Designing a minibinder against an HTH asnC-type domain-containing protein

The binder covers a surface where a helix of the target lies beside a strand and the loop that follows it, offering nonpolar side chains, charged groups and exposed backbone. The target is an HTH asnC-type domain-containing protein from Bdellovibrionales, possibly a single domain of it. Every structure and binding outcome described here is a computational prediction, not a measurement.

Target sequence: MTLDDVDRKILSLLKEDARLQYAEIGKKVNLSAPAVHARVKKMETNGIIKRYTIDMEPEPLGASLCAFVRIAKSKGTSASIAHHFKKIKQIEECHGVAGEDCIYIKLRTQSTNELSKLIDEIRSIEGVDRTVTVVVLETHFERGLQA

Starting binder, 70 residues: PSQFERLERRYGERLRALTPSARRVALRRLREAAAEYSSPRHLNLIADTVLDFLARHGPPPVVEVEFAAQ

Co-folded model of the target and the binder:
Amino acid sequence: MTLDDVDRKILSLLKEDARLQYAEIGKKVNLSAPAVHARVKKMETNGIIKRYTIDMEPEPLGASLCAFVRIAKSKGTSASIAHHFKKIKQIEECHGVAGEDCIYIKLRTQSTNELSKLIDEIRSIEGVDRTVTVVVLETHFERGLQA
Amino acid sequence: PSQFERLERRYGERLRALTPSARRVALRRLREAAAEYSSPRHLNLIADTVLDFLARHGPPPVVEVEFAAQ
Repeated sequence: MTLDDVDRKILSLLKEDARLQYAEIGKKVNLSAPAVHARVKKMETNGIIKRYTIDMEPEPLGASLCAFVRIAKSKGTSASIAHHFKKIKQIEECHGVAGEDCIYIKLRTQSTNELSKLIDEIRSIEGVDRTVTVVVLETHFERGLQA
Repeated sequence: PSQFERLERRYGERLRALTPSARRVALRRLREAAAEYSSPRHLNLIADTVLDFLARHGPPPVVEVEFAAQ
């Protein structure tokens, strides 16, 4: 599927507010509500729109401490280790990366004590060797993919 | 008193609870943090993290912790 400029504008509007009605979107892109609906449906069926979610503030959820962890594996594949990470709700990103430290994760916890315990849990997974935890002192901004 | 001296006083009991090798690492890390960062909030977060990690995992290299602004 190839996206045109109207499709990209629809995606941008929905990214800012997924509750917009198609008639409201149509006014901004000069299309009828049924025409917007057809474009959105096509993007959903083609997997361009993966899901609708919400953004949440971490602090009220007891998740104010953010860290990245670089993981050296001793055995196995990054995919097998990542499978175990999917079960840990505090881990929100897991990437296989090039280089000596081959797995890079992003996580959130409620305290430094809970962070140290979570590192024990991560290291208990077979194939995980050395870890380097980079604690975030301040987040200047976070935003997802832009259309 | 210096930023390092303030940290050393604030965390004195936790520093004394460490093994001698872990305590040497902790003091080095707190001194480096005091030289690099001025925010009391950041310095306390660094100290809490360093002390919790050293108490649980011992000195590096197997488990290391670093700090960055994102």

The binder's third helix lies across the target, and its strand pairs with the target's strand. Each trial makes substitutions in the incumbent, the best design so far, and is ranked against it for predicted binding. Substitutions always refer to the binder.

Q: What does L45E do in the third helix?

A: It ranks far lower. L45 rests against the target's L65, V135 and L137, whereas the glutamate variant cannot be placed reliably. Burying a charge among these nonpolar side chains is probably costly.

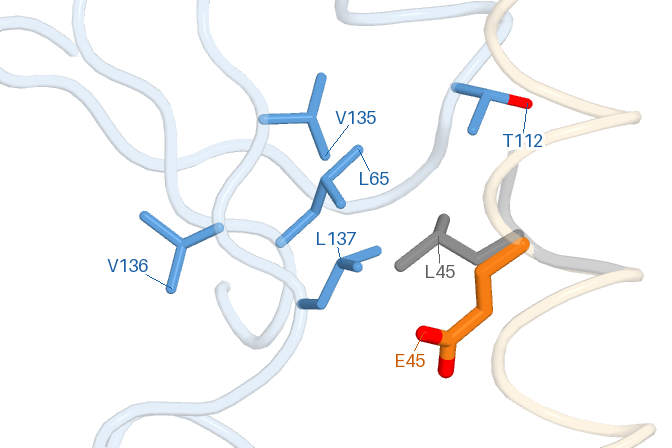
L45E near target L65, V135 and L137, with the old side chain gray, the new one orange and target residues blue, as in all close-ups. Only one of the repeated predictions is pictured each time, with dashes for its possible hydrogen bonds; some don't hold up in repeat predictions, and the text doesn't count them.

Q: How does A68Y+Q70Y fare at the binder's tail?

A: It ranks about level, so the incumbent stays. Y68 keeps the backbone hydrogen bond to target V135 but loses the one to L137. Y70 only grazes target H140, giving up Q70's backbone bonds to E138 and H140 and its contact with F68 and V136. These tail contacts may be dispensable.

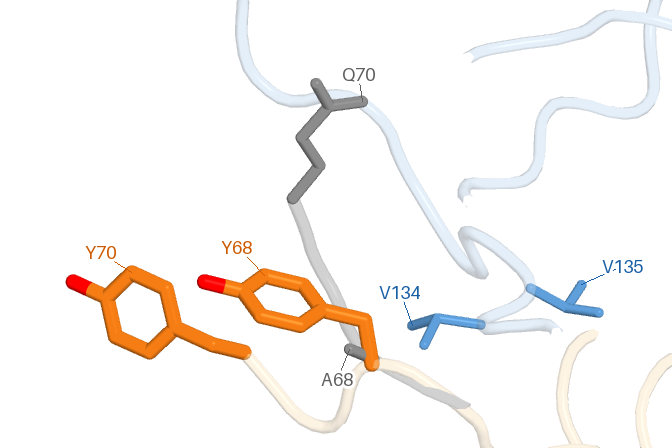
A68Y+Q70Y with target V134 and V135.

Q: What about F53Q+E64K, in the helix and strand?

A: The pair ranks far lower, with no dependable binding arrangement. F53 normally nestles among target L115, S116, I119 and T133, a setting that polar glutamine may suit poorly. E64 bonds through its backbone to target T131 and T133, and its charge reversal could also contribute.

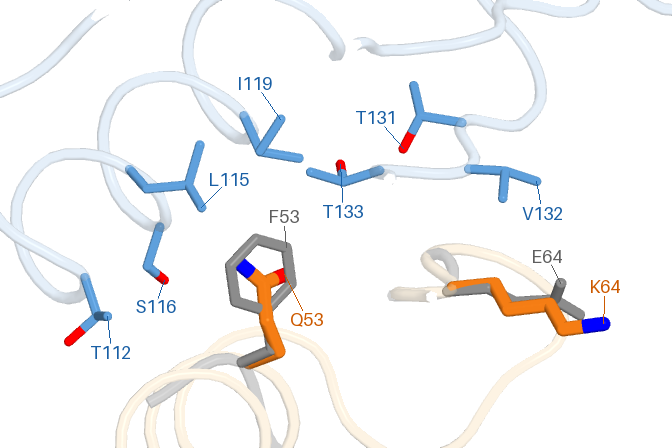
F53Q+E64K with target L115, I119, T131 and T133.

Q: Where does R41K+L45Y, within the third helix, land?

A: Far lower, and its placement is uncertain. R41 only brushes target L137, so suspicion falls on the bulky, hydroxyl-bearing tyrosine in leucine's nonpolar site, though the effects are not separated.

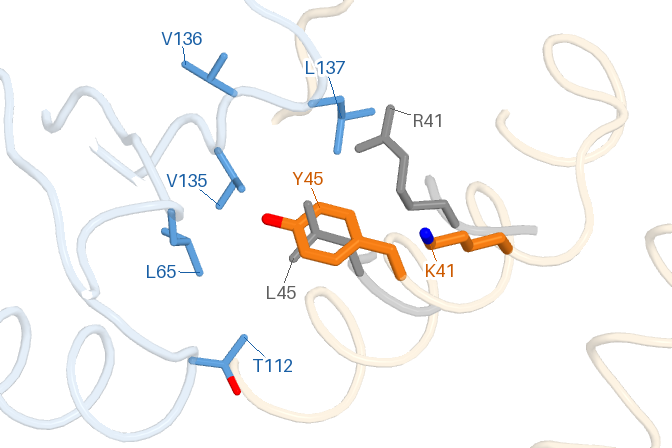
R41K+L45Y with target L65, V135 and L137.

Q: What follows from F67N in the strand?

A: The design ranks lower. F67 lies against target V135 and L137, and with asparagine no reliable complex emerges. A small amide probably cannot replace the ring's hydrophobic cover.

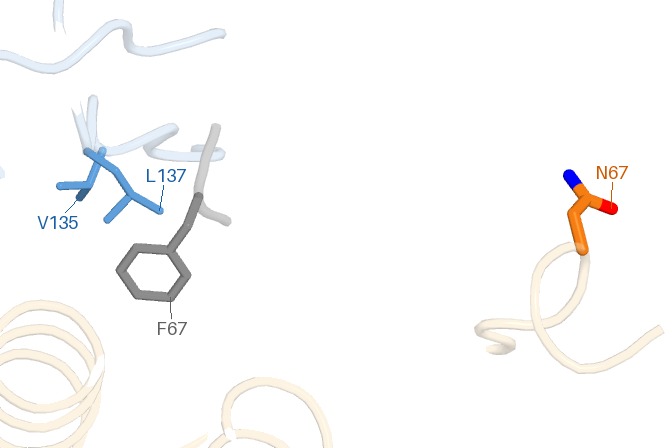
F67N with target V135 and L137.

Q: How does L45Q+V63T, in the helix and strand, compare?

A: It ranks far lower and has no well-defined position on the target. Both substitutions add polarity, one at the patch around target V135 and the other where V63 touches target R123. Even uncharged polarity may be unwelcome at 45, but V63T could share the blame.

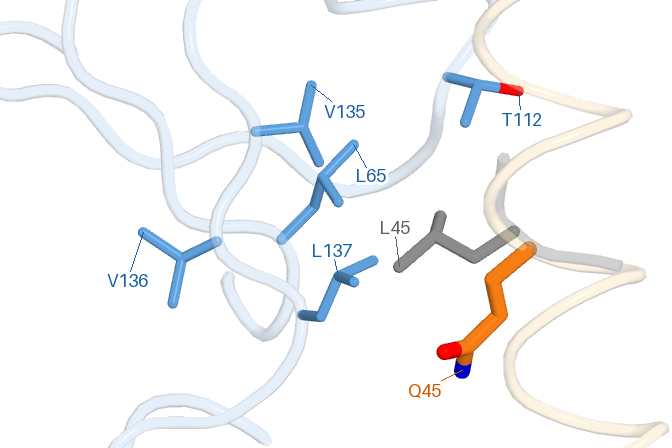
L45Q with target L65, V135 and L137.

Q: What happens with F53W+E64D, again in the helix and strand?

A: This variant ranks lower, and its binding geometry is unresolved. Tryptophan may be too large for F53's place beside target L115 and I119. Aspartate keeps E64's charge but shortens the side chain next to target V132, so either could matter.

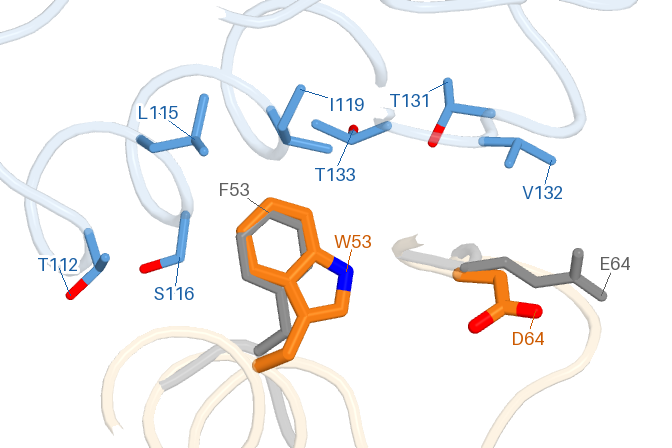
F53W+E64D with target L115, I119 and V132.

Q: What does V65I do in the strand?

A: The ranking hardly moves, and valine stays. V65 sits against target T133, which isoleucine only skims. Both are branched residues suited to strands, and the extra carbon seems to add nothing.

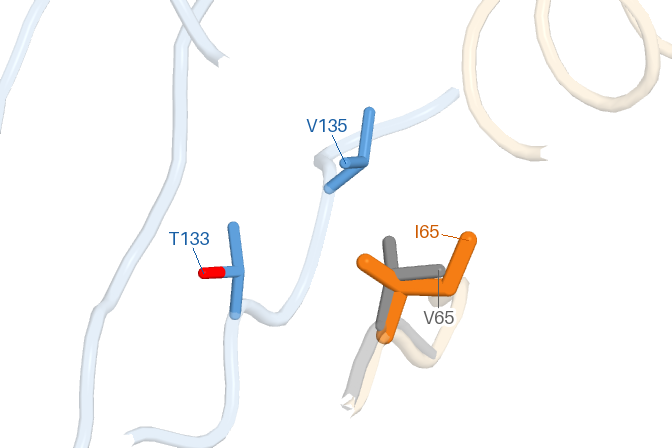
V65I with target T133 and V135.

Q: How does H57N+E64D, in the helix and strand, turn out?

A: It ranks roughly even and is not kept. N57 loses histidine's hydrogen bonds to target S116 and D120 and its contact with I119. D64 still meets target V132 and T133, but the backbone bonds from binder positions 62 and 64 to T131 disappear. Contacts from F53 to target T133 and R56 to S116 also loosen. Since E64D is tolerated here, F53W looks the likelier cause of the earlier drop.

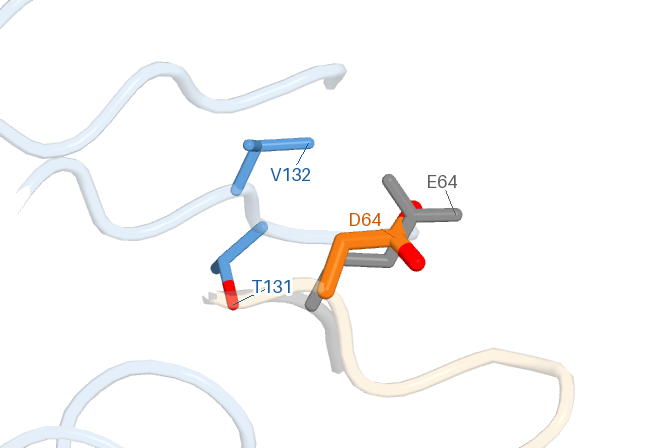
E64D with target T131 and V132.

Q: What comes of L45F+I46V, neighbours in the third helix?

A: It ranks far lower, without a trustworthy model of the complex. Both original residues touch target L137. The replacements remain nonpolar, one larger and one smaller, which suggests that shape matters here as well as hydrophobicity.

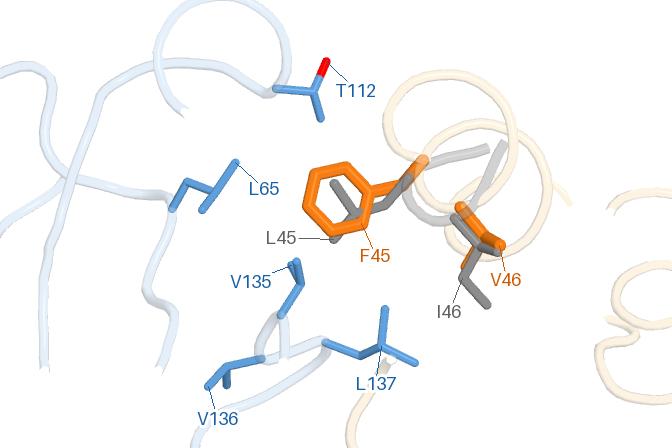
L45F+I46V with target L65, V135 and L137.

Q: What about V62G, in the loop before the strand?

A: It ranks far higher and becomes the incumbent. Position 62 makes the same backbone hydrogen bond to target T131 before and after, so the contacts do not explain the gain. Glycine's flexibility may let the loop enter the strand with less strain.

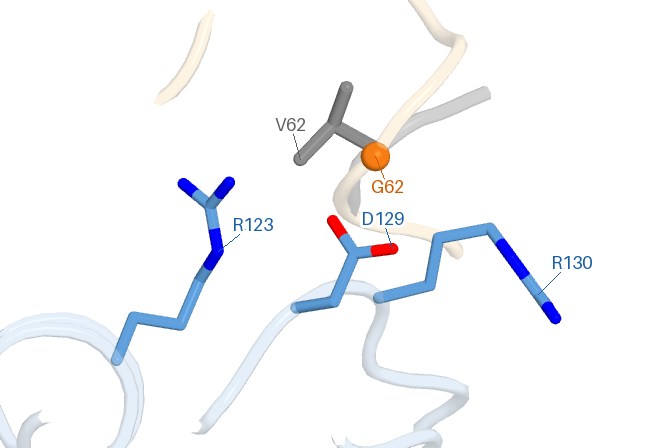
V62G with target R123, D129 and R130.

Q: How does I46A+F67H, in the helix and strand, fare?

A: It ranks far lower than the new incumbent and cannot be positioned with confidence. I46 and F67 both cover target L137, and F67 also reaches V135. Trimming one and making the other more polar plausibly weakens this hydrophobic cluster.

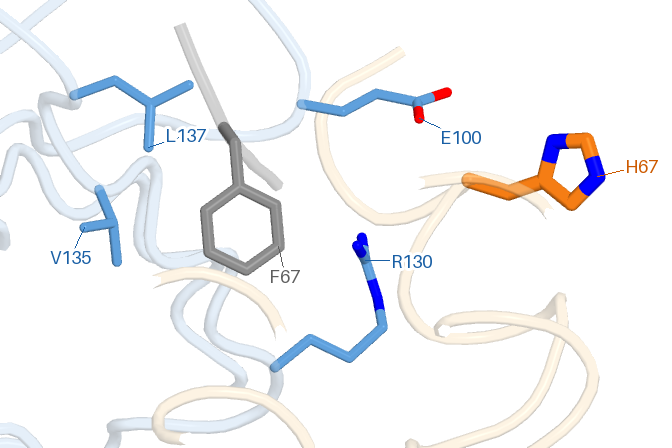
F67H with target V135 and L137.

Q: What does T19S+R56N do, in a loop and the third helix?

A: The pair ranks lower. Position 19 has no lasting target contact either way. N56 hydrogen-bonds to target S116 and D120, and H57 gains a bond to S116, but R56's salt bridge to D120 is gone. That loss probably outweighs relief from the like charge of target K117, although T19S might affect the fold.

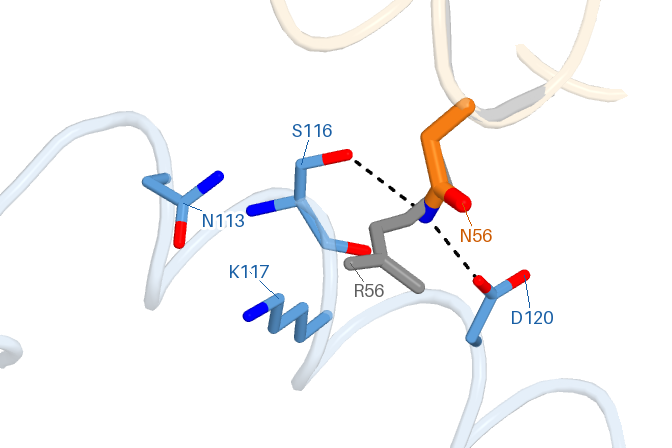
R56N with target S116, K117 and D120.

Q: Where does D48E, in the third helix, land?

A: About level, so aspartate remains. Either acid leans on target T112, and the longer one finds no new partner.

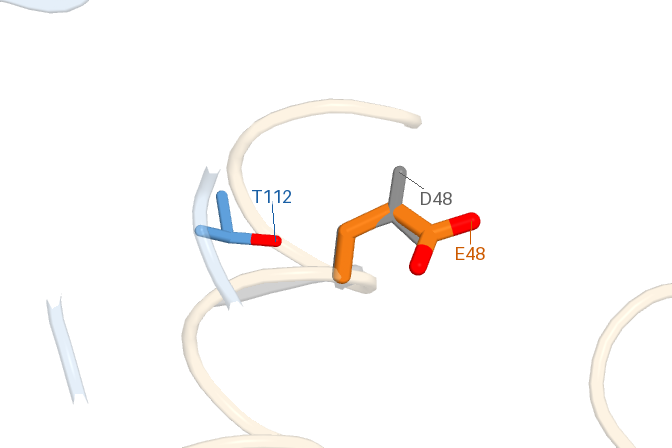
D48E with target T112.

Q: What happens with H57F+P60D, in the helix and the following loop?

A: It ranks higher, and both substitutions join G62 in the incumbent. F57 gives up histidine's hydrogen bond to the backbone of target S116 and lays its ring against S116, I119 and D120. D60 forms a salt bridge with target R123, where proline had no stable contact. Meanwhile, L45 loses touch with target L65. The ring, the charge pair or both could explain the gain.

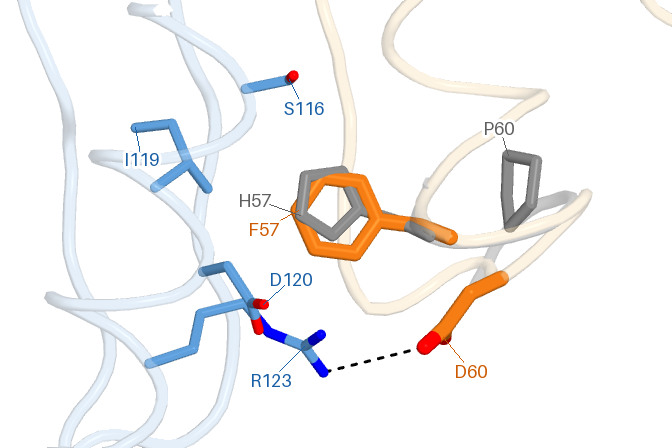
H57F+P60D with target S116, I119, D120 and R123.

Q: How does D52E, in the third helix, compare?

A: It ranks much the same and is not adopted. D52 hydrogen-bonds to target T112 and N113, while the longer E52 bonds to N113 and S116. Binder D48 picks up a bond to T112 as T49 loses contact with it. This polar patch seems to accept either arrangement.

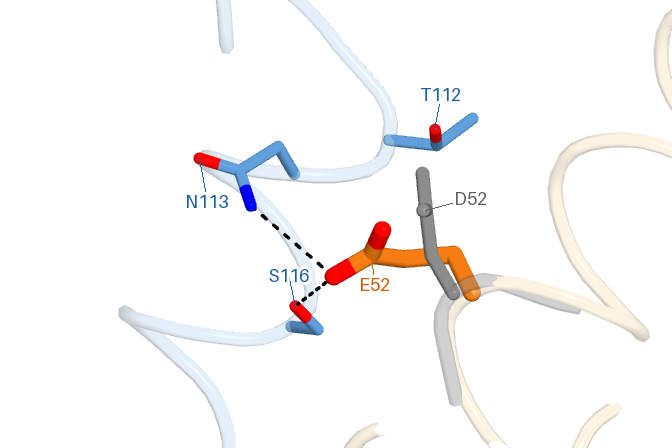
D52E with target T112, N113 and S116.

Q: What follows from Y37H+A69G, in separate loops?

A: The ranking is essentially unchanged, and the incumbent stands. H37 has less contact with target L137 than tyrosine does, while H42 gains a bond to that residue's backbone. Position 69 trades glancing contact with target E138 and H140 for a similar touch on L137. These shifts may be minor or may cancel.

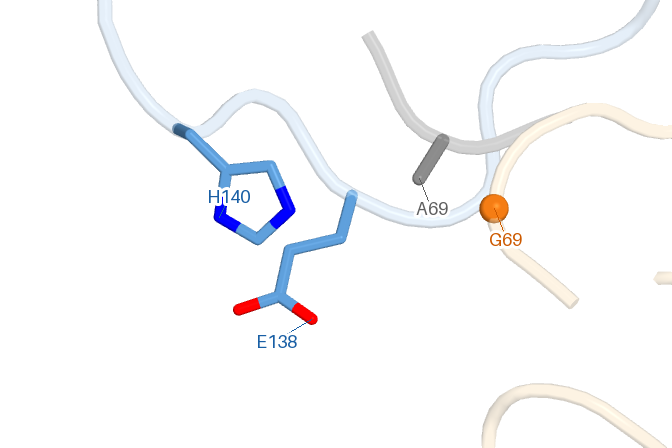
A69G with target E138 and H140.

Q: What does V65I do in the strand of the current incumbent?

A: Again it ranks about level and is left out. Valine grazes target T133 and V135, and isoleucine only T133. E66 gains contact with target V134, without evident benefit.

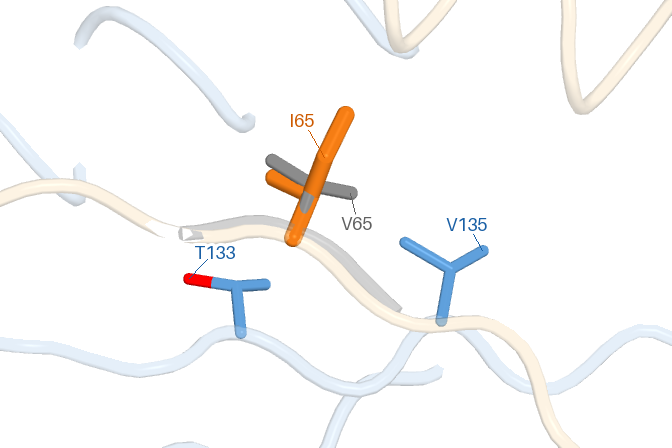
V65I with target T133 and V135.

The best design overall carries H57F+P60D+V62G. It ranks far higher than the start, and its interface is predicted with confidence.

Final binder: PSQFERLERRYGERLRALTPSARRVALRRLREAAAEYSSPRHLNLIADTVLDFLARFGPDPGVEVEFAAQ

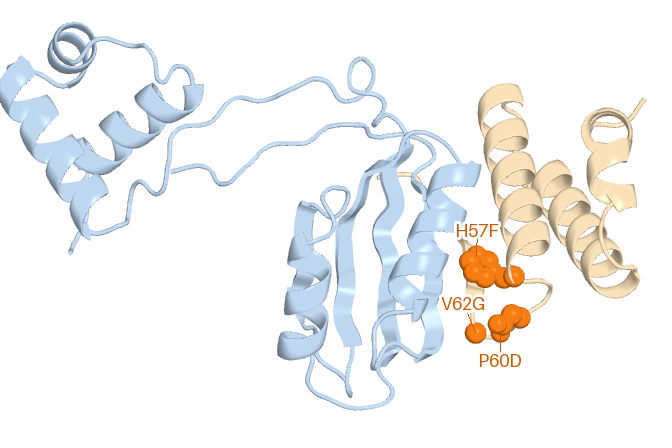
The whole final complex, with the target pale blue, the binder pale orange and side chains that differ from the start as orange spheres.

The predictions favor well-fitted hydrophobic cover for target V135 and L137, supplied by binder L45, I46 and F67. Glutamate at 45 and asparagine at 67 each rank lower alone, and paired substitutions also argue against polar or aromatic residues at 45. Along the target's helix, they favor F53 against L115 and I119, R56 opposite D120, and F57 together with D60, which pairs with R123. The evidence for these comes from paired substitutions, which caution against glutamine or tryptophan at 53 and against losing arginine at 56.

Along the target's strand, the favored design bonds backbone to backbone with T131, T133, V135 and L137 through binder positions 62, 64, 66 and 68. Glycine at 62 gives the clearest predicted gain. Either acid serves at 48 and 52, valine or isoleucine serves at 65, and the tail tolerates the changes tried.